# Editing a nanobody against CutA

The target is the bacterial divalent-cation tolerance protein CutA.

Target sequence: MAPTALVVLTTLATDADARTLVTALLAERLIACGTLLPAGRSLYRWEGEVSEESEVVVLLKTDVSRWEALCRAVRERHPYEVPELLALRVDQGFEPYLSWLTSEVVG

Starting nanobody, numbered sequentially rather than by an antibody scheme: QLQLVESGGGLVQAGGSLRLSCTASGSYLTMGWFRQGPGKEREFVAVIKIVYDKTYYVDSVKGRFTISRDNAKNTLYLQMNSLKSEDTAVYYCAANNNRRRYDLAYWGKGTRVTVSS

Modelled complex:
């Protein structure tokens, strides 16, 4: 059977914002884990020019069954008007980790 | 380049109605109406979060005011019914087009609404 786990990408302006979001999502059991990467740089087109901002990339680990609830929580809690929220389906995973992940997000 | 132009203000008797319009020259993620009454700070009236298709109102106007948008005309409306003297203010159209911010960065010059007793 294919895993139902998701790795979800999002970005925030600061480490503090990222910690605040991840903590809330854990409390609601919408994710099993949130991994904060060191701040990176995002380049994007803005009003006809290339803009650059410092951002913290966050890897959220969850299950397909929580996707809709996760989207609602992010819409309410993420400080961006339209946040990045991209789900990557896990193709294969270490079974004990996948079992742990599923047990953490049972709502 | 990104411009918001309000229209539709005027003098109206209490209990009457007005419809404000705001014509936009660009695309926005959020648009709304704010007002500033005499001697008061600017206050929130209504907002539409376009990508989420959600509207929000200050309590004092719920049931009386309706915010709406015409995508084809790129125009925001505020239908104001059952107007009261406390609704007298300069009404501002405001908007945001930055997905990383929620604050409204673009503002019109305003349109005056006067509600007489």
């Amino acid at each position: 059977m294919a895993p139902t786990a998701l790795v979800v990408l999002t970005t925030l302006a600061t480490d503090a914002d990222a910690r605040t979001l991840v903590t809330a999502l854990l409390a609601e059991r919408l994710i099993a884990c949130g991994t904060l990467l060191p701040a990176g740089r995002s380049l994007y087109r803005w009003e006809g020019e290339v803009s650059e901002e410092s951002e913290v990339v966050v890897l959220l680990k969850t299950d397909v069954s929580r996707w809709e609830a996760l989207c609602r929580a992010v819409r309410e809690r993420h400080p961006y008007e339209v946040p990045e929220l991209l789900a990557l389906r896990v193709d294969q995973g270490f079974e004990p980790y996948l079992s742990w992940l599923t047990s953490e997000v049972v709502g | 380049q990104l411009q918001l132009v309000e229209s539709g203000g005027g003098l109206v008797q209490a209990g009457g109605s007005l419809r404000l319009s705001c014509t936009a020259s660009g695309s926005y993620l959020t648009m709304g109406w704010f007002r500033q009454g005499p001697g008061k700070e600017r206050e929130f009236v209504a907002v539409i979060k376009i990508v989420y298709d959600k509207t929000y109102y200050v309590d004092s106007v719920k049931g009386r005011f309706t915010i709406s948008r015409d995508n084809a005309k790129n125009t925001l409306y505020l239908q104001m019914n059952s107007l009261k003297s406390e609704d007298t203010a300069v009404y501002y159209c405001a908007a945001n087009n930055n997905r990383r911010r929620y604050d409204l960065a673009y503002w019109g010059k305003g349109t005056r609404v006067t509600v007489s007793s």

Every structure here is a computer model, and every effect on binding is predicted from those models rather than measured.

## What do N97S and Y106R do together?

The pair is predicted to be damaging. In the starting nanobody, N97 rests against the target's W46, and Y106 hydrogen-bonds to the target's E47. The mutant cannot be placed reliably on CutA, so its contacts are unknown and neither edit can be singled out. The starting design remains the parent, the sequence on which edits are made.

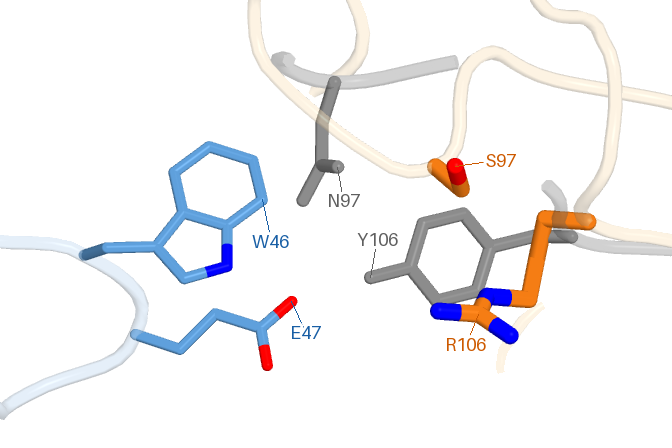
Y106R and N97S laid onto the parent's pose near target W46 and E47, with old side chains gray, new ones orange and target residues blue. Dashes in these pictures mark polar contacts in a single prediction; some don't hold up in repeat predictions, and the text doesn't count them.

## How does N97S fare with N98F and R100D?

This mutant is predicted to bind far more weakly. The parent's N97 and N98 both lean on target W46, while its R100 lies against target Y44 and Y80 and forms a salt bridge with target E55. Aspartate would bring a negative charge toward that glutamate. Repulsion is a plausible cause, but with three edits and no dependable model it is only an inference.

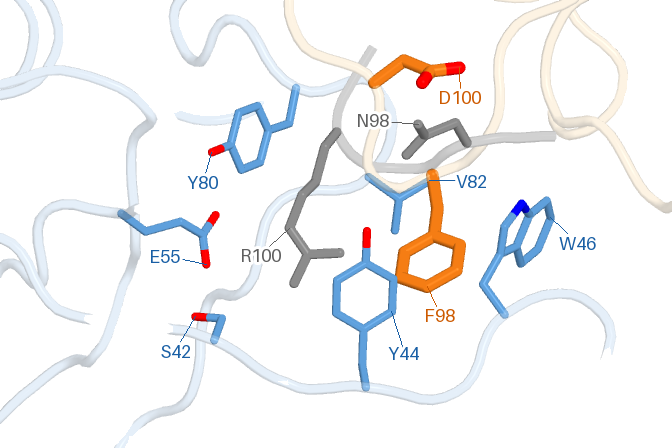
R100D and N98F, with target S42, Y44, W46, E55, Y80 and V82.

## What comes of reversing a charge with K54E?

K54E is predicted to be advantageous. The binder's lysine has no consistent contact with CutA, whereas the glutamate forms a salt bridge with target R75. Nearby, binder Y52 gains a contact with target V82, and binder K49 now sits close to the similarly charged R75. The new bridge probably outweighs that repulsion. This mutant becomes the parent.

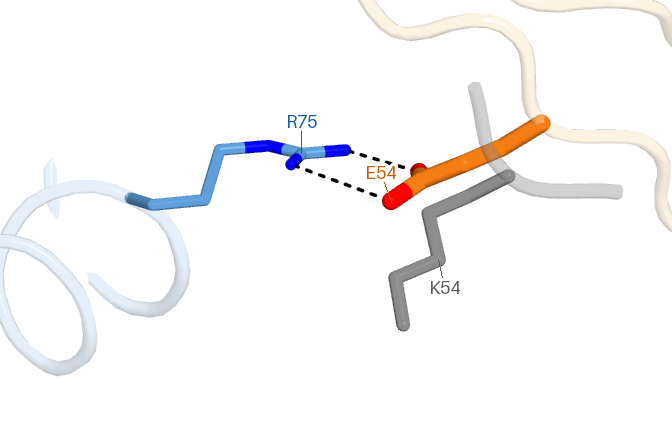
K54E beside target R75.

## Does R100K change anything?

The edit is predicted to be tolerated, with no clear gain or loss. Lysine keeps the salt bridge to target E55 and the contact with target Y80, gives up target Y44, and adds a bridge to target E53. The trade appears to be roughly even, and the parent keeps R100.

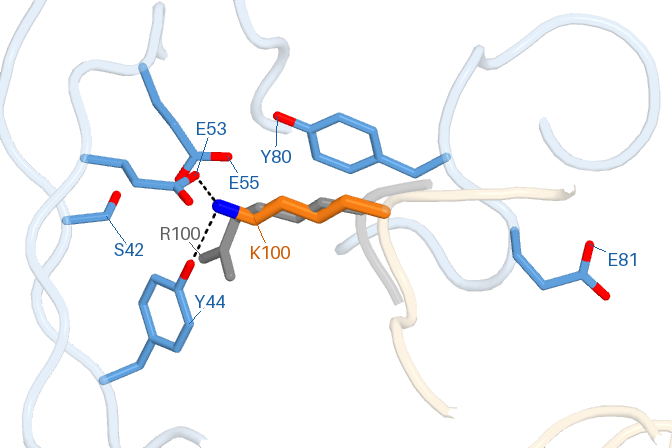
R100K among target S42, Y44, E53, E55, Y80 and E81.

## What if N97S and Y102S join R100K?

The result is a large predicted loss. In the parent, N97 meets target W46 and Y102 only grazes target P79 and E81. The mutant has no trustworthy placement to compare. Since R100K alone is tolerated, suspicion falls on the two serines or on the combination.

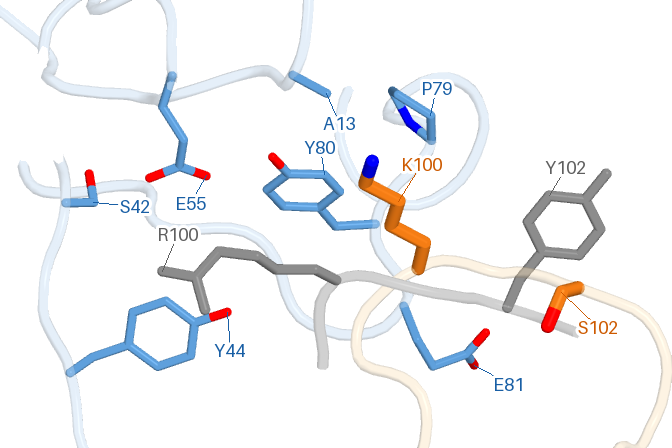
R100K and Y102S, with target A13, S42, Y44, E55, P79, Y80 and E81.

## What happens when R100L removes the charge?

The mutant is predicted to bind more weakly. Leucine sits against target Y80 and E53, but the salt bridge with target E55 and the contact with target Y44 are gone. Lysine also gives up Y44 and is tolerated, which suggests that positive charge is what counts beside these glutamates.

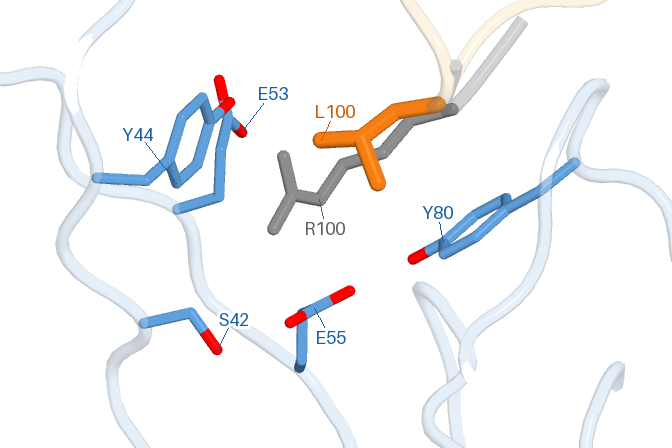
R100L with target S42, Y44, E53, E55 and Y80.

## What does Y106R do alone?

It is predicted to be strongly damaging. Binder Y106 donates a hydrogen bond to target E47, and arginine might seem a natural partner for that acid. Yet the mutant settles into no reliable binding arrangement, so the contacts do not explain the loss. An opposite charge nearby is no guarantee of a gain.

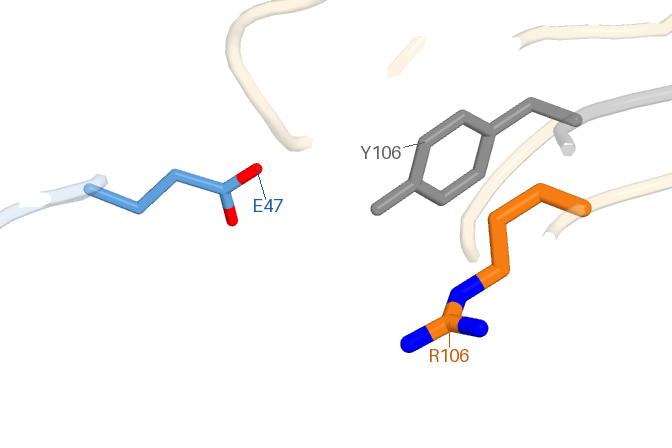
Y106R near target E47.

## How does Y52I compare with the parent?

Predicted binding is much weaker. The binder's Y52 lies against target R75 and V82 and hydrogen-bonds to the backbone of target E81. Isoleucine is shorter and branched, with neither a ring nor a hydroxyl. It probably cannot cover the same surface, although the mutant's model is too uncertain to show this.

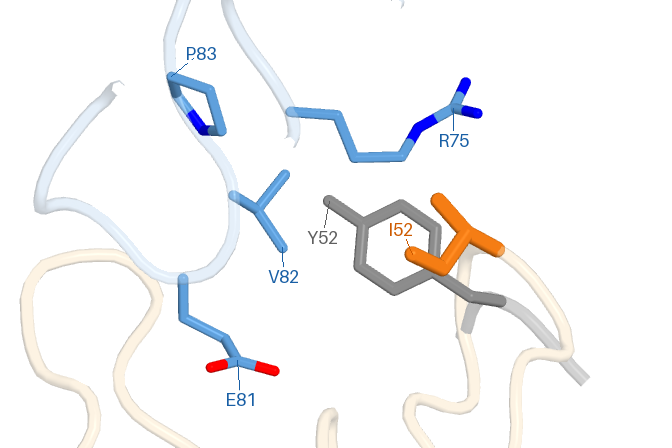
Y52I with target R75, E81, V82 and P83.

## What is the effect of R101F?

R101F brings a large predicted loss. Binder R101 only brushes target E81, and the mutant cannot be positioned with confidence, so direct contacts say little. A positive charge may suit this acidic region, or the residue may help shape its own loop.

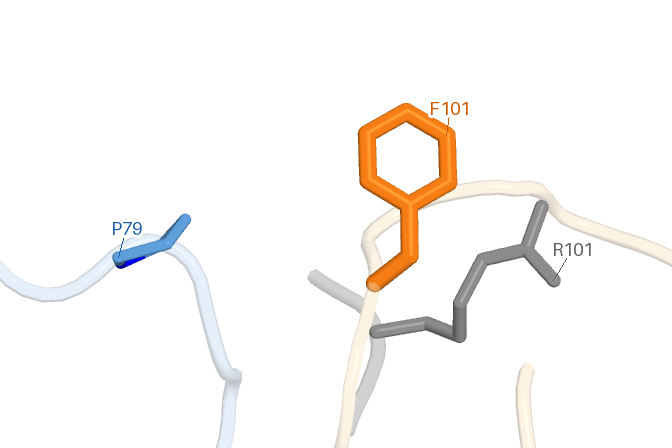
R101F near target P79.

## Where do T30H, N97L and R101H lead?

Together they are predicted to be very damaging. In the parent, T30 hydrogen-bonds to target E81, N97 contacts target W46, and R101 lightly touches E81. The edits could disturb both patches at once, but without a credible model of the mutant the blame cannot be divided.

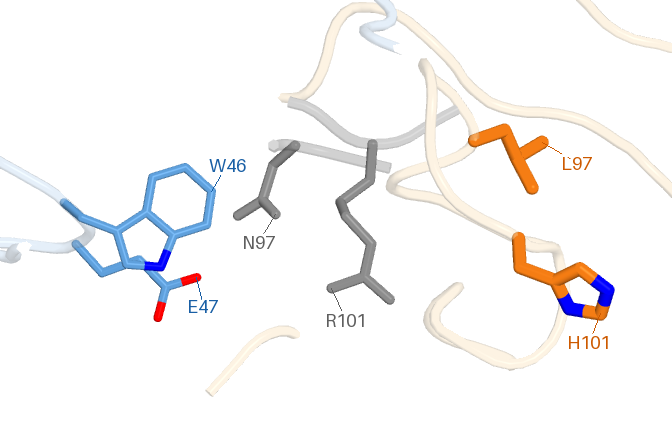
N97L and R101H laid onto the parent's pose, with target W46 and E47.

## What about R100K with R101Y?

This pair gives a predicted loss. Binder K100 behaves as it does alone, bridging to target E53 and E55 and resting on target Y80. Binder Y101 makes only glancing contact with target E53 and E81. R101Y is therefore the likelier cause, perhaps because it removes a positive charge, as R101F does.

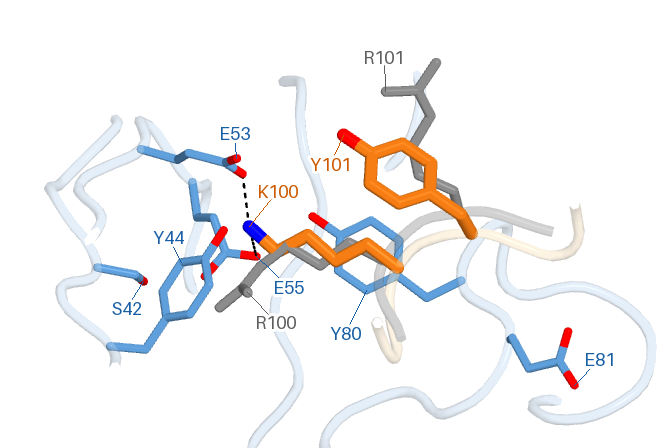
R100K and R101Y among target S42, Y44, E53, E55, Y80 and E81.

## How do K49R, R100K and A105T add up?

The mutant is predicted to bind more weakly. Like the lysine it replaces, binder R49 forms a salt bridge with target E81 and sits near target R75. Binder K100 reaches target Y44, Y80, E53 and E55, and binder position 105 makes no lasting contact before or after. Target V82 now meets binder V51 instead of Y52. That hints at a shifted loop, but the contacts offer no clear explanation.

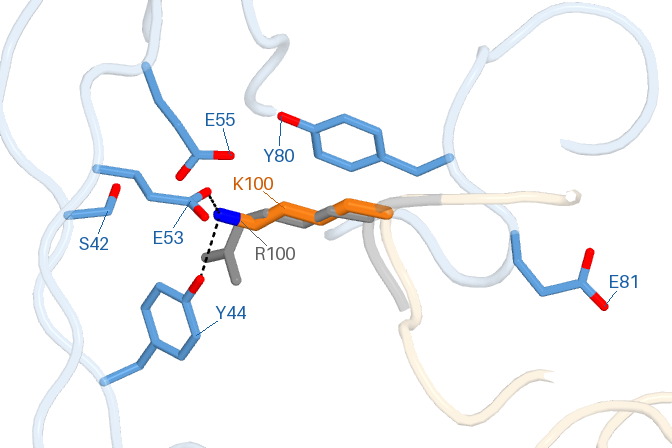
R100K in this mutant, with target S42, Y44, E53, E55, Y80 and E81.

## What follows from Y52K, R101H and Y106K?

A steep predicted loss follows. The edits remove the tyrosine that meets target R75, E81 and V82, the arginine that skims E81, and the tyrosine that bonds to target E47. A lysine at binder position 52 might also repel R75. No reliable complex emerges, and since other single edits at all three positions are damaging, any of them could contribute.

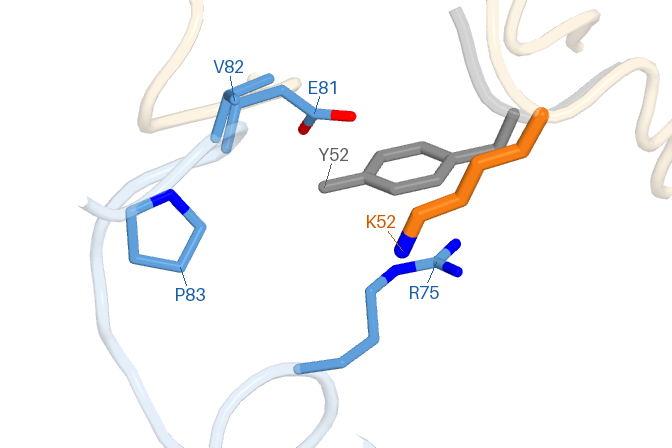
Y52K laid onto the parent's pose, with target R75, E81, V82 and P83.

## How do Y52F, R101K and Y102R fare?

This mutant is predicted to bind more tightly. Where binder Y102 only grazes target P79 and E81, R102 hydrogen-bonds to the backbone of target R75, H78, P79 and Y80 and lies along P79, Y80 and E81. Arginine suits such a spot, where a helix gives way to a loop and backbone carbonyls can accept hydrogen bonds from its broad, charged tip.

Binder F52 stays against target R75 and V82 but loses the bond to the E81 backbone, while binder K101 keeps the charge and the faint touch on E81. The bond from binder Y106 to target E47 also disappears. Y102R looks like the source of the gain, though no mutant isolates it. All three edits pass into the new parent.

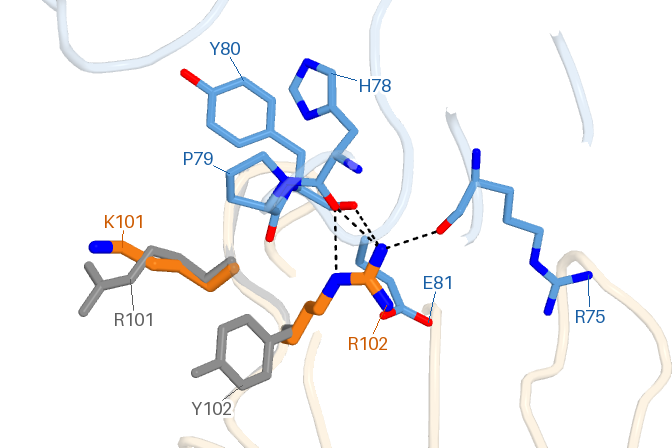
Y102R and R101K with target R75, H78, P79, Y80 and E81.

## What do I50V and F52Y change?

The pair is predicted to be advantageous. Returning to tyrosine at binder position 52 restores the hydrogen bond to the backbone of target E81 and keeps the ring against target R75 and V82. Binder position 50 has no stable contact with CutA either way, and binder T30 loses its bond to E81. The restored hydroxyl is the simplest explanation, although V50 could help indirectly. Both edits are carried forward.

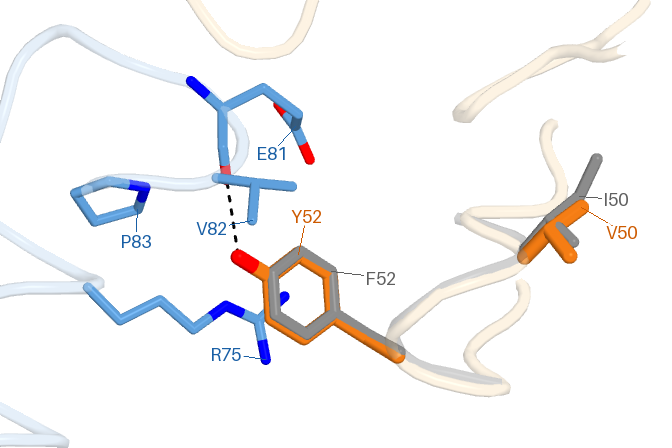
F52Y and I50V with target R75, E81, V82 and P83.

## What happens with K49R and Y52N?

Binding is predicted to be far weaker. Binder R49 keeps the salt bridge with target E81 and adds a bond to its backbone, but N52 hardly reaches target R75 and loses the tyrosine's other contacts. The bridge from binder E54 to R75 goes too. Binder L29, T30 and R100 gain interactions with target V82, E81 and Y44 respectively, which apparently fail to make up for the missing ring and bridge.

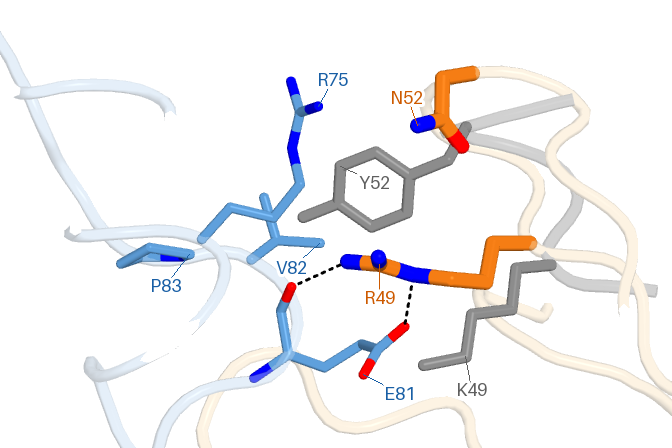
K49R and Y52N with target R75, E81, V82 and P83.

## And with K49H and Y52E?

These edits are predicted to be severely damaging. Binder E52 lies against target R75 and forms a salt bridge with it, but no longer reaches target V82 or the E81 backbone. Binder H49 offers E81 a hydrogen bond in place of a salt bridge, while binder L29 and T30 regain contact with V82 and E81. The new charge pair seems a poor exchange for the tyrosine and lysine, though their shares cannot be separated.

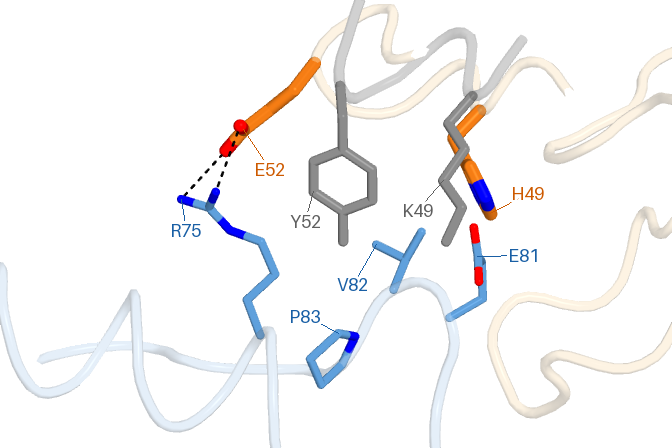
Y52E and K49H with target R75, E81, V82 and P83.

## What do R99E and R100Y do?

They produce a large predicted loss. The parent's R99 pairs backbone to backbone with target E81 and V82, and also rests on V82 and hydrogen-bonds to its backbone. Glutamate could in principle keep the main-chain pairing, but it would put negative charge near E81. Tyrosine at binder position 100 cannot form the salt bridge with target E55. Both explanations are inferences, as the mutant's position on CutA is unresolved.

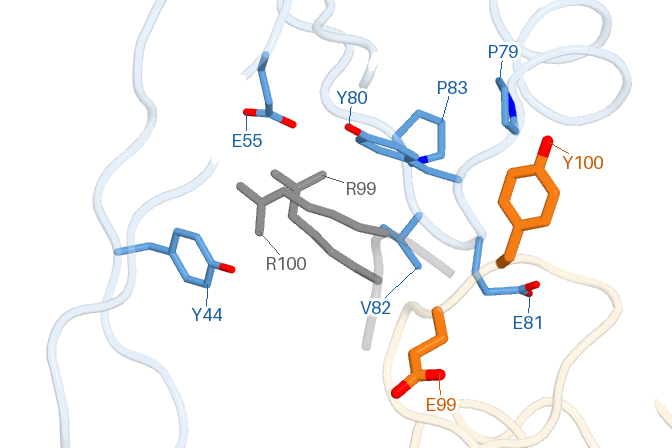
R99E and R100Y laid onto the parent's pose, with target Y44, E55, P79, Y80, E81, V82 and P83.

## The design with I50V, K54E, R101K and Y102R

The best design overall carries these four edits, with position 52 back at its original tyrosine. It is predicted to bind far more tightly than the start, and its interface is modelled with confidence.

Final sequence: QLQLVESGGGLVQAGGSLRLSCTASGSYLTMGWFRQGPGKEREFVAVIKVVYDETYYVDSVKGRFTISRDNAKNTLYLQMNSLKSEDTAVYYCAANNNRRKRDLAYWGKGTRVTVSS

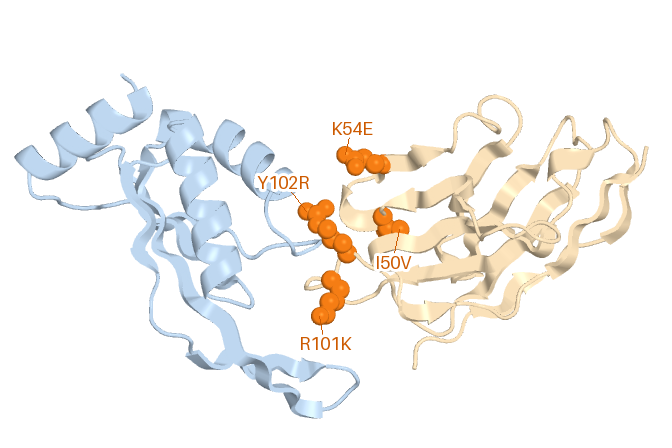
The whole final complex, with CutA pale blue, the nanobody pale orange and the side chains that differ from the start as orange spheres.

## What does CutA want from a binder?

The predictions favor a binder that grips the target's backbone between R75 and V82. Binder R102 and R99 supply hydrogen bonds there, and position 52 does best with an aromatic ring, preferably tyrosine, which covers target R75 and V82 while bonding to the E81 backbone.

Around that core, they favor matched charges: binder E54 for target R75, binder K49 for target E81, and arginine or lysine at binder position 100 for target E55. Binder N97 and N98 cover target W46, though neither is tested alone.

The models argue against a non-aromatic residue at binder position 52, removing the positive charge at 100 or 101, and arginine at 106. Acidic residues at 99 or 100 also look risky, although they appear only alongside other edits.